Reshaping an antibody against a collagen VII domain

The starting design is an antibody Fv that sits across the strands and loops of a fibronectin type-III domain from the human collagen alpha-1(VII) chain. All structures and binding effects here are model predictions, and experiments might show something different.

Target: APRDLVLSEPSSQSLRVQWTAASGPVTGYKVQYTPLTGLGQPLPSERQEVNVPAGETSVRLRGLRPLTEYQVTVIALYANSIGEAVSGTARTTALE

Starting design: VH: QVQLVQSGAEVKKPGASVKVSCKASGYIFLINDYNWMRQAPGQGLEWMGWIFPIGGTKTYADKFQGRVTFTLDTSISTAYMELSRLRSDDTAVYYCARAIYKGNGYFLDKWGQGTLVTVSS VL: DVVMTQSPLSLPVTLGQPASISCRSSQSLLKSNGDSSLHWYLQKPGQSPQLLIYLVSKRAWGVPDRFSGSGSGTDFTLKISRVEAEDVGVYYCMQTVQDPATFGQGTKLEIK

Here is the predicted structure of the unmutated complex.
Amino acid sequence: APRDLVLSEPSSQSLRVQWTAASGPVTGYKVQYTPLTGLGQPLPSERQEVNVPAGETSVRLRGLRPLTEYQVTVIALYANSIGEAVSGTARTTALE
Amino acid sequence: QVQLVQSGAEVKKPGASVKVSCKASGYIFLINDYNWMRQAPGQGLEWMGWIFPIGGTKTYADKFQGRVTFTLDTSISTAYMELSRLRSDDTAVYYCARAIYKGNGYFLDKWGQGTLVTVSS
Amino acid sequence: DVVMTQSPLSLPVTLGQPASISCRSSQSLLKSNGDSSLHWYLQKPGQSPQLLIYLVSKRAWGVPDRFSGSGSGTDFTLKISRVEAEDVGVYYCMQTVQDPATFGQGTKLEIK
């Protein structure tokens, strides 16, 4: 599984995601992100994901809502399996 | 190969609780989100809510808020739905389904076989 | 909540003939990228629902190409080019554009 998830550098519509590489023969990563309501409930209709190549351990998520908390999950992918995931939350800034 | 197998039918009295299980096989349980629906006899489908396997974050439809609880046991690849303070109008077939996310949305590609819960005095 | 309205609610069809089922939403299902999260399910008698069409027009794995979906905005259609006996059941549309997800009332397809 990926380790040491860091969510940083928020803007009004983006976040930087970094992690330590998962062990073994990783073929890539899937990064899923979902906005949360003010009460912490996920908005499943707004869930998005990006695929990241195996040699990379960061990605900038774009197209996010301003002033919105996101749950971000990084999943390691292998040829015939997937690894356990790691999650965290971060909040985008206000517009401007 | 991809399957969701639910627990068997239950008969309950008003005021009781029921817990329905949904065991996944043929894929890695954690990668998918799980939805619960119900269908009263002769009626259509009603969405009850959704659970994220990572972090255990849950969304309940407003109608069921306060009476329903979703949980997971990842060690046995199983999702659970518990409905409390049962009433006769909770008689329905309850379904679990896994969500697949593609493009700009999600859909429920595999459903469990359903669990009939009958609430009668 | 987005209300999904299907028509007809009952659809008797002669074997081998085409069938068409309409689904209308109370609000536009169009997302910013032009896609709509509108899906179709078939519930055969005594069975759980099975996915037929996802994202308006994409057929699920194993679904015959006599099934097709189309539409945008608020109006969506499922078509069956030649109805076969195994197509009997109740068809549901479902939107997942807004929370909570909602289903149409169902269309019961029967062979005359």
């Amino acid at each position: 599984a990926p380790r040491d998830l860091v969510l940083s550098e928020p803007s009004s519509q983006s976040l930087r995601v970094q992690w330590t590489a998962a062990s073994g023969p990783v073929t890539g990563y899937k990064v899923q992100y979902t906005p949360l309501t003010g009460l912490g409930q996920p908005l499943p209709s707004e869930r998005q994901e990006v695929n990241v190549p195996a040699g990379e351990t960061s990605v900038r998520l774009r197209g996010l809502r301003p002033l919105t908390e996101y749950q971000v999950t990084v999943i390691a992918l292998y040829a015939n399996s997937i690894g356990e995931a790691v999650s965290g939350t971060a909040r985008t800034t206000a517009l401007e | 190969q991809v399957q969701l197998v639910q627990s068997g039918a239950e008969v309950k009295k008003p005021g009781a609780s029921v817990k329905v299980s949904c065991k996944a096989s043929g894929y890695i349980f954690l990668i998918n989100d799980y939805n619960w629906m119900r269908q009263a006899p002769g009626q259509g489908l009603e969405w009850m809510g959704w659970i994220f396997p990572i972090g255990g974050t849950k969304t309940y439809a407003d109608k069921f808020q306060g009476r329903v609880t979703f949980t997971l046991d990842t060690s046995i690849s199983t999702a659970y739905m518990e409905l409390s303070r049962l009433r006769s109008d909770d008689t329905a077939v309850y379904y679990c389904a896994r969500a697949i996310y593609k493009g700009n949305g999600y859909f429920l590609d595999k459903w469990g076989q359903g669990t009939l819960v009958t609430v009668s005095s | 909540d987005v209300v999904m309205t299907q028509s007809p609610l009952s659809l008797p069809v002669t074997l081998g003939q085409p069938a068409s089922i309409s689904c209308r939403s109370s609000q536009s299902l169009l997302k910013s990228n032009g896609d709509s999260s509108l899906h179709w399910y078939l519930q055969k008698p005594g069975q759980s629902p099975q996915l037929l069409i996802y994202l308006v027009s994409k057929r699920a794995w194993g679904v015959p190409d006599r099934f097709s979906g189309s539409g945008s905005g608020t109006d969506f259609t499922l078509k069956i080019s030649r109805v076969e006996a195994e197509d009997v059941g109740v068809y549901y549309c479902m939107q997942t554009v807004q929370d909570p997800a909602t289903f149409g009332q169902g269309t019961k397809l029967e062979i005359k």

Antibody residues carry H: or L: for the heavy or light chain, target residues have no prefix, and numbering runs sequentially along each chain.

The target's Pro42–Ser45 loop meets H:Trp50, H:Thr57, H:Thr59, H:Tyr106, L:Lys31, L:Val97 and L:Asp99. Nearby, H:Asp33 forms a salt bridge with Arg47, and H:Tyr101 lies against Arg47 and Glu49. H:Ile28, H:Ile31 and H:Ile54 together cover Ser81, Ile82 and Ala85. Each candidate is made from, and compared with, the best design so far: the incumbent.

What does H:Ile28→Met/H:Phe52→His do?

Prediction: Computed binding goes down. In CDR-H1, the isoleucine rests on Ser81 and Ile82, while the CDR-H2 phenylalanine grazes Arg47. Methionine is more flexible and histidine more polar, but the candidate has no reliable pose to show whether either difference matters.

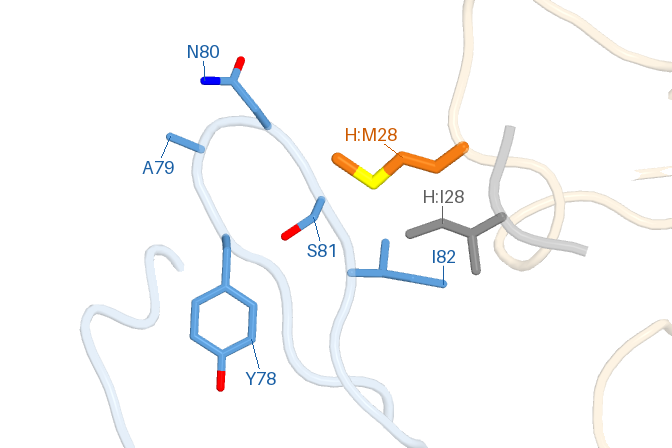
H:Ile28→Met near Ser81 and Ile82, with the old side chain gray, the new one orange and target residues blue. In every panel, a dashed line is a polar contact in that particular model; some don't hold up in repeat predictions, and the text doesn't count them.

How does L:Asp99→Ser fare?

Prediction: It is a poorer predicted binder. This CDR-L3 aspartate lies along Leu43, Pro44 and Ser45, hydrogen bonding to the backbone and side chain of Ser45. A shorter, neutral serine may hold that loop less well, though its placement is uncertain.

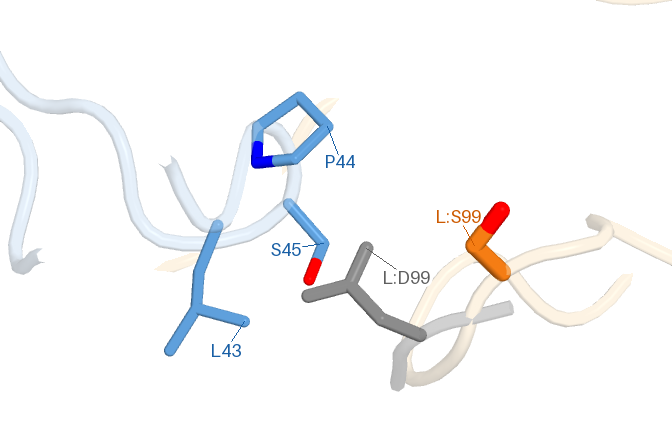
L:Asp99→Ser beside Leu43, Pro44 and Ser45.

What about H:Phe52→Tyr/H:Tyr101→Leu?

Prediction: This candidate is predicted to bind worse. It adds a hydroxyl near Arg47 and removes the CDR-H3 ring lying against Arg47 and Glu49. No dependable pose emerges, and neither change can be singled out.

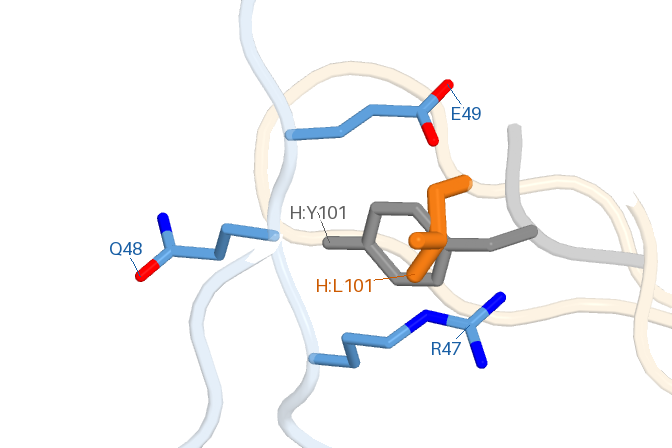
H:Tyr101→Leu with Arg47, Gln48 and Glu49.

What follows from H:Thr57→Asn/H:Tyr101→Phe?

Prediction: Computed binding drops. The CDR-H2 threonine that touches Pro42 becomes a more polar amide, while H:101 keeps its ring but loses its hydroxyl. The new contacts are too uncertain to explain the result.

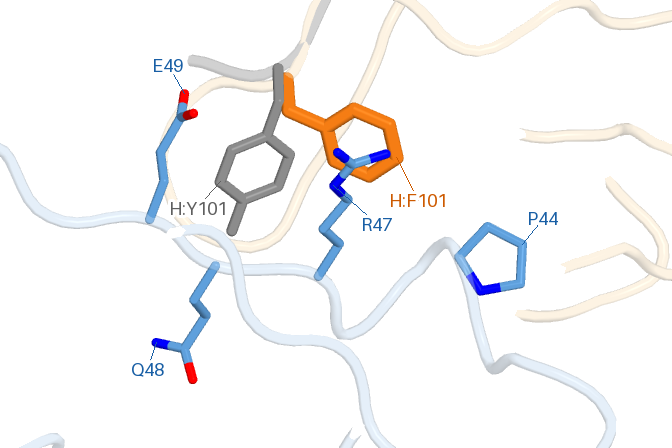
H:Tyr101→Phe, overlaid on the incumbent's pose, near Pro44, Arg47 and Glu49.

How does H:Thr57→Asn/L:Asp99→Pro compare?

Prediction: The pair makes a poorer predicted binder. Besides altering the residue against Pro42, it removes the carboxylate beside Ser45. Proline cannot hydrogen bond through its side chain and constrains the backbone, a possible cost that the unsettled pose cannot confirm.

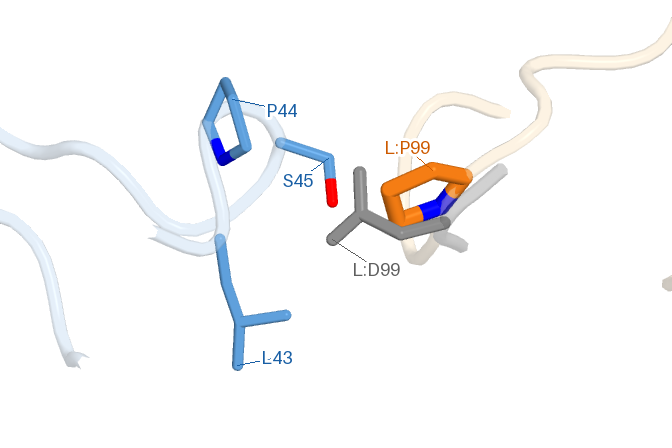
L:Asp99→Pro alongside Leu43, Pro44 and Ser45.

What happens with H:Asp33→Ser?

Prediction: Computed binding goes down. The CDR-H1 aspartate pairs with positively charged Arg47, and neutral serine cannot form that salt bridge. Losing it is the likely cause, although the candidate cannot be placed with confidence.

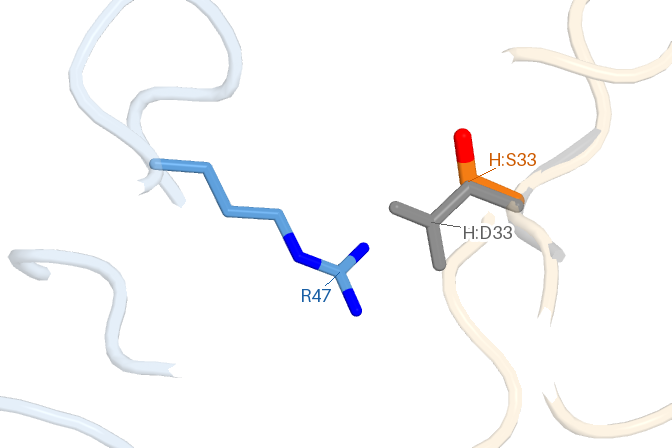
H:Asp33→Ser, overlaid on the incumbent's pose, beside Arg47.

What does H:Gly55→Leu/L:Ser32→Arg do?

Prediction: It is predicted to bind better and becomes the incumbent. Neither original residue touches the target steadily. Now the CDR-H2 leucine rests against Gln71 and Ser87, and the CDR-L1 arginine hydrogen bonds to the Gly63 backbone. H:Thr57 loses Pro42 and H:Tyr101 loses Glu49, but the reach of the longer side chains apparently outweighs that. Their separate contributions are unknown.

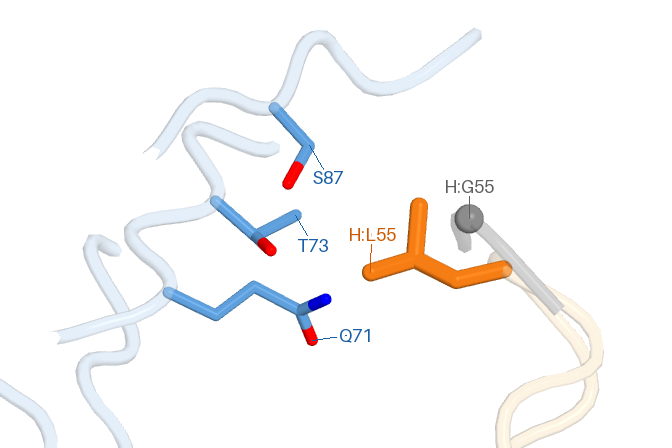
H:Gly55→Leu with Gln71, Thr73 and Ser87.

How does L:Asp99→Ile fare?

Prediction: Computed binding falls sharply. Isoleucine offers branched hydrocarbon where aspartate offers hydrogen bond acceptors to Ser45. The pose is unresolved, but together with the serine and proline candidates, this suggests that the loop prefers a carboxylate here.

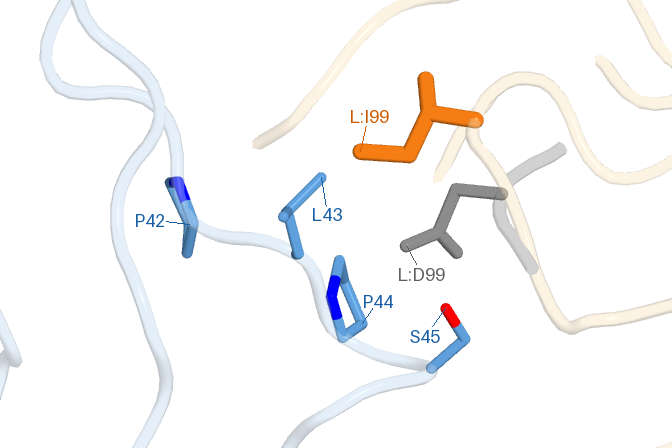
L:Asp99→Ile beside the Pro42–Ser45 loop.

What about H:Thr59→Tyr/H:Tyr101→Glu?

Prediction: This is a much poorer predicted binder. In the incumbent, H:Thr59 of CDR-H2 touches Gln41 and Pro44 and hydrogen bonds to the Pro42 backbone, while H:Tyr101 bonds to the Pro44 backbone and leans on Arg47. Tyrosine might crowd the loop, and glutamate might repel Glu49, but there is no trustworthy pose to check.

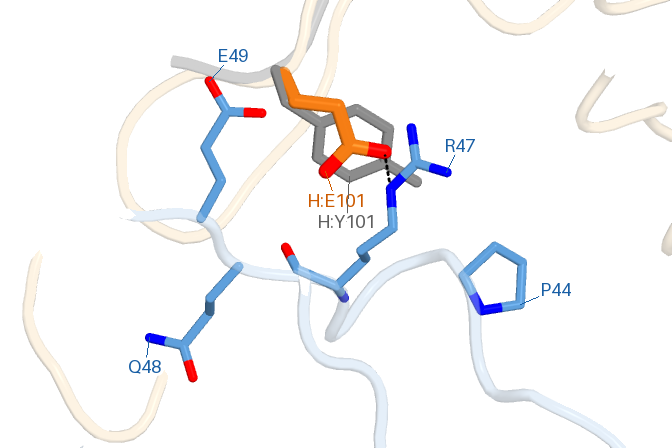
H:Tyr101→Glu near Pro44, Arg47 and Glu49.

What comes of H:Phe52→Asp?

Prediction: Computed binding goes up greatly, and the change is kept. The phenylalanine, which touches Gln32 in the incumbent, gives way to an aspartate that joins H:Asp33 in salt bridging Arg47. Negative charge seems to suit this spot far better than a ring.

The surroundings adjust too: H:Trp50 meets Arg47, framework residue H:Trp47 meets Pro44, and H:Tyr101 regains Glu49. That tyrosine gives up its bond to Pro44, and H:Leu55 leaves Ser87.

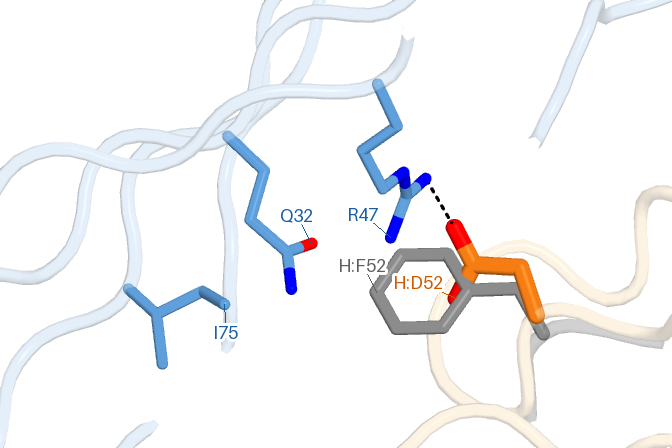
H:Phe52→Asp among Gln32, Arg47 and Ile75.

How does H:Ile28→Asn/L:Thr96→His compare?

Prediction: It is predicted to bind far worse. A polar amide replaces the hydrophobic side chain on Ser81 and Ile82, and a bulkier ring replaces a CDR-L3 threonine that only brushes Ser45. Lost packing or crowding could be responsible, but the new arrangement is unclear.

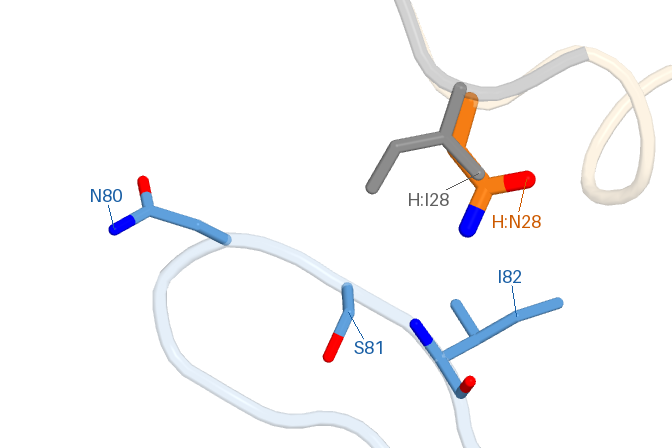
H:Ile28→Asn, overlaid on the incumbent's pose, near Asn80, Ser81 and Ile82.

What happens with H:Asp52→Gly/H:Ile54→Leu?

Prediction: Computed binding goes down steeply. Glycine loses the salt bridge to Arg47 and makes no lasting contact, whereas leucine at H:54 touches Ile75 as isoleucine does. L:Arg32 also ends up near the like-charged Arg65. The missing salt bridge is the likeliest explanation, though the changes are not tested separately.

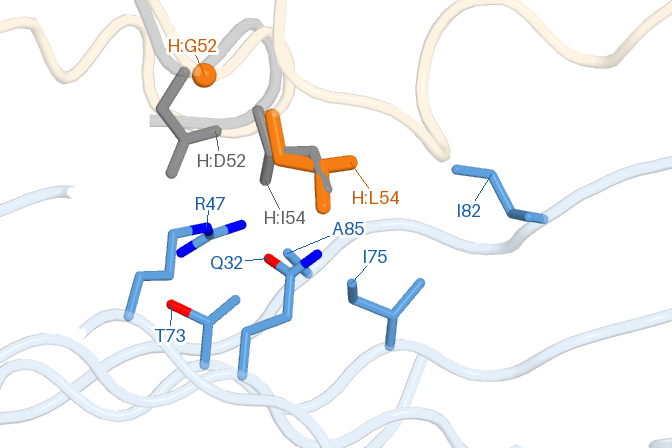
H:Asp52→Gly/H:Ile54→Leu with Gln32, Arg47 and Ile75.

What does L:Arg32→Ile/L:Asn33→His do?

Prediction: The result is a poorer predicted binder. Isoleucine cannot replace arginine's hydrogen bond to the Gly63 backbone, and histidine, at a previously unengaged position, only skims Gly63. Elsewhere, L:Lys31 loses its bond to Ser45, H:Ile28 leaves Ile82, and H:Asn104 touches Gln48 without its former hydrogen bond. The cost may therefore spread beyond CDR-L1.

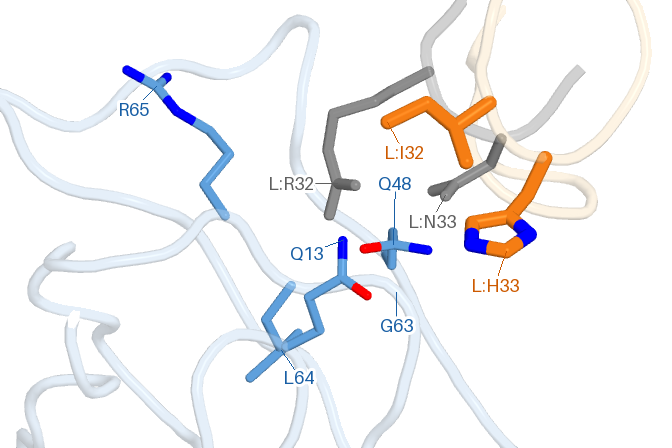
L:Arg32→Ile/L:Asn33→His near Gly63, Leu64 and Arg65.

How does H:Tyr106→Arg fare?

Prediction: This candidate is predicted to bind much worse. The CDR-H3 tyrosine covers Pro44 and Ser45, while arginine retains only Pro44. H:Thr59 also slips off Gln41 and L:Asp99 off Leu43, although H:Asn104 gains packing against Gln48. A flat ring probably supports this loop better than a flexible, charged chain.

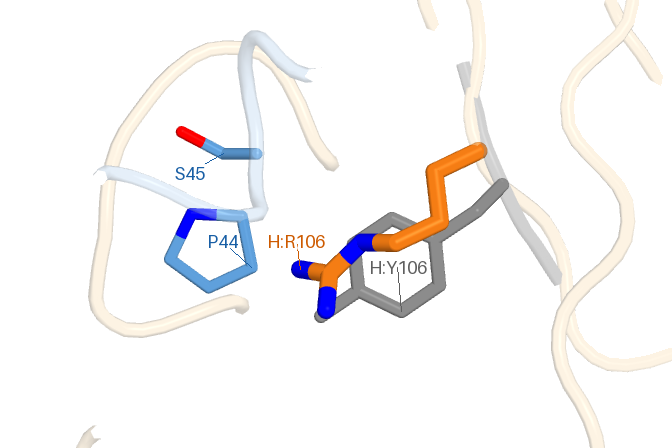
H:Tyr106→Arg beside Pro44 and Ser45.

What about H:Ile28→Thr/L:Arg32→Tyr?

Prediction: Computed binding drops a long way. Threonine offers less hydrophobic surface to Ser81 and Ile82, and tyrosine replaces the arginine that bonds to Gly63. Either could matter, and no clear pose distinguishes them.

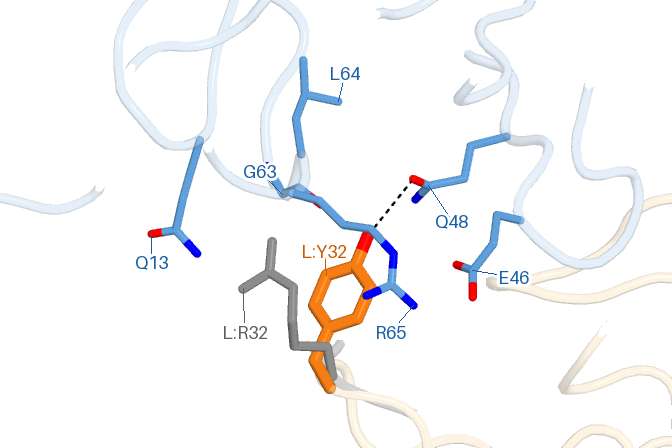
L:Arg32→Tyr near Gly63, Leu64 and Arg65.

What follows from H:Ile31→Leu/H:Lys58→Thr?

Prediction: It is a better predicted binder, and both changes are carried forward. In CDR-H1, isoleucine only grazes Lys30 and Ile82, whereas leucine settles against Lys30, Ile75, Leu77 and Ile82. Branching farther from the backbone may fit this largely hydrophobic patch better. At H:58, lysine brushes Pro42 and threonine brushes Gln41 as well, while H:Asp33 gains packing against Arg47. The contacts point toward leucine, but no candidate isolates it.

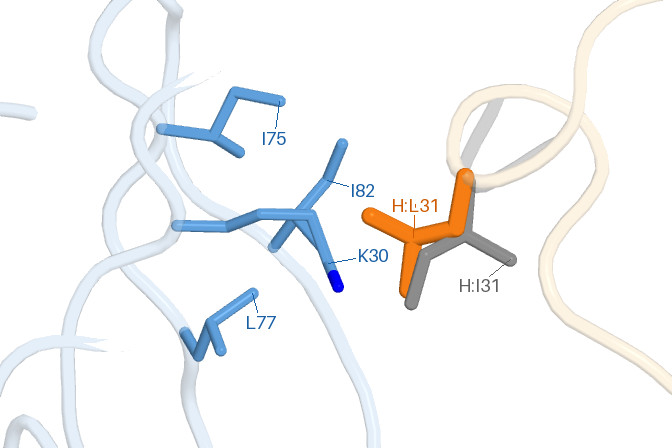
H:Ile31→Leu among Lys30, Ile75, Leu77 and Ile82.

How does H:Leu30→Val/H:Tyr101→Asn compare?

Prediction: Computed binding is about the same, so the incumbent stays. Valine preserves the CDR-H1 leucine's contact with Ile82, and asparagine keeps Glu49 while losing Arg47. A ring at H:101 thus appears dispensable here, perhaps because other residues already hold Arg47.

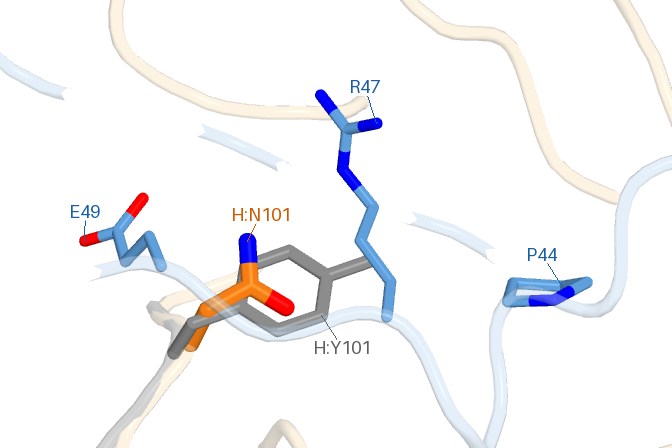
H:Tyr101→Asn with Pro44, Arg47 and Glu49.

The best design overall carries H:Ile31→Leu/H:Phe52→Asp/H:Gly55→Leu/H:Lys58→Thr/L:Ser32→Arg. It has a confidently modelled interface and is predicted to bind far better than the start.

Final design: VH: QVQLVQSGAEVKKPGASVKVSCKASGYIFLLNDYNWMRQAPGQGLEWMGWIDPILGTTTYADKFQGRVTFTLDTSISTAYMELSRLRSDDTAVYYCARAIYKGNGYFLDKWGQGTLVTVSS VL: DVVMTQSPLSLPVTLGQPASISCRSSQSLLKRNGDSSLHWYLQKPGQSPQLLIYLVSKRAWGVPDRFSGSGSGTDFTLKISRVEAEDVGVYYCMQTVQDPATFGQGTKLEIK

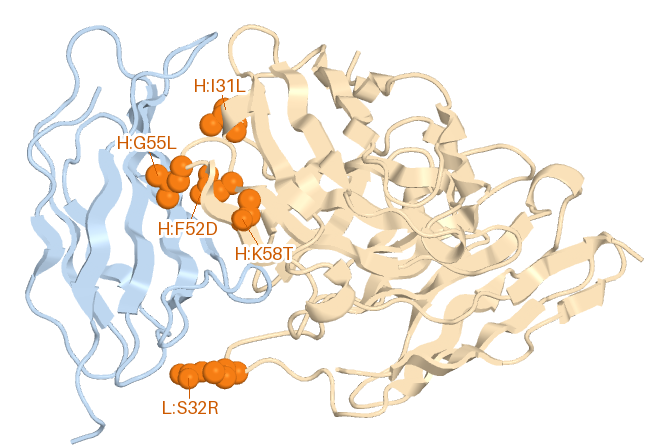
The final complex, with the target pale blue, the antibody pale orange and side chains that differ from the start as orange spheres.

What does this target want from a binder? The predictions favor negative charge around Arg47, supplied by aspartates at H:33 and H:52. Along the Pro42–Ser45 loop, they favor aspartate at L:99 for hydrogen bonding and tyrosine at H:106 for packing. Single changes support each of these choices. H:Trp47, H:Trp50 and H:Thr59 add to the modelled grip on that loop.

More tentatively, since the evidence comes from paired changes, they favor aliphatic side chains around Ile75, Leu77 and Ile82, notably H:Ile28 and H:Leu31. At the edges, they favor leucine at H:55 against Gln71 and a long hydrogen bond donor at L:32, whose arginine reaches the backbone of Gly63 or, in the final design, Leu64. H:101 can accept asparagine in at least one setting. The changes to avoid are those that remove the key aspartates or put arginine at H:106 and, less certainly, those that make H:28 polar, enlarge H:59 or replace L:Arg32.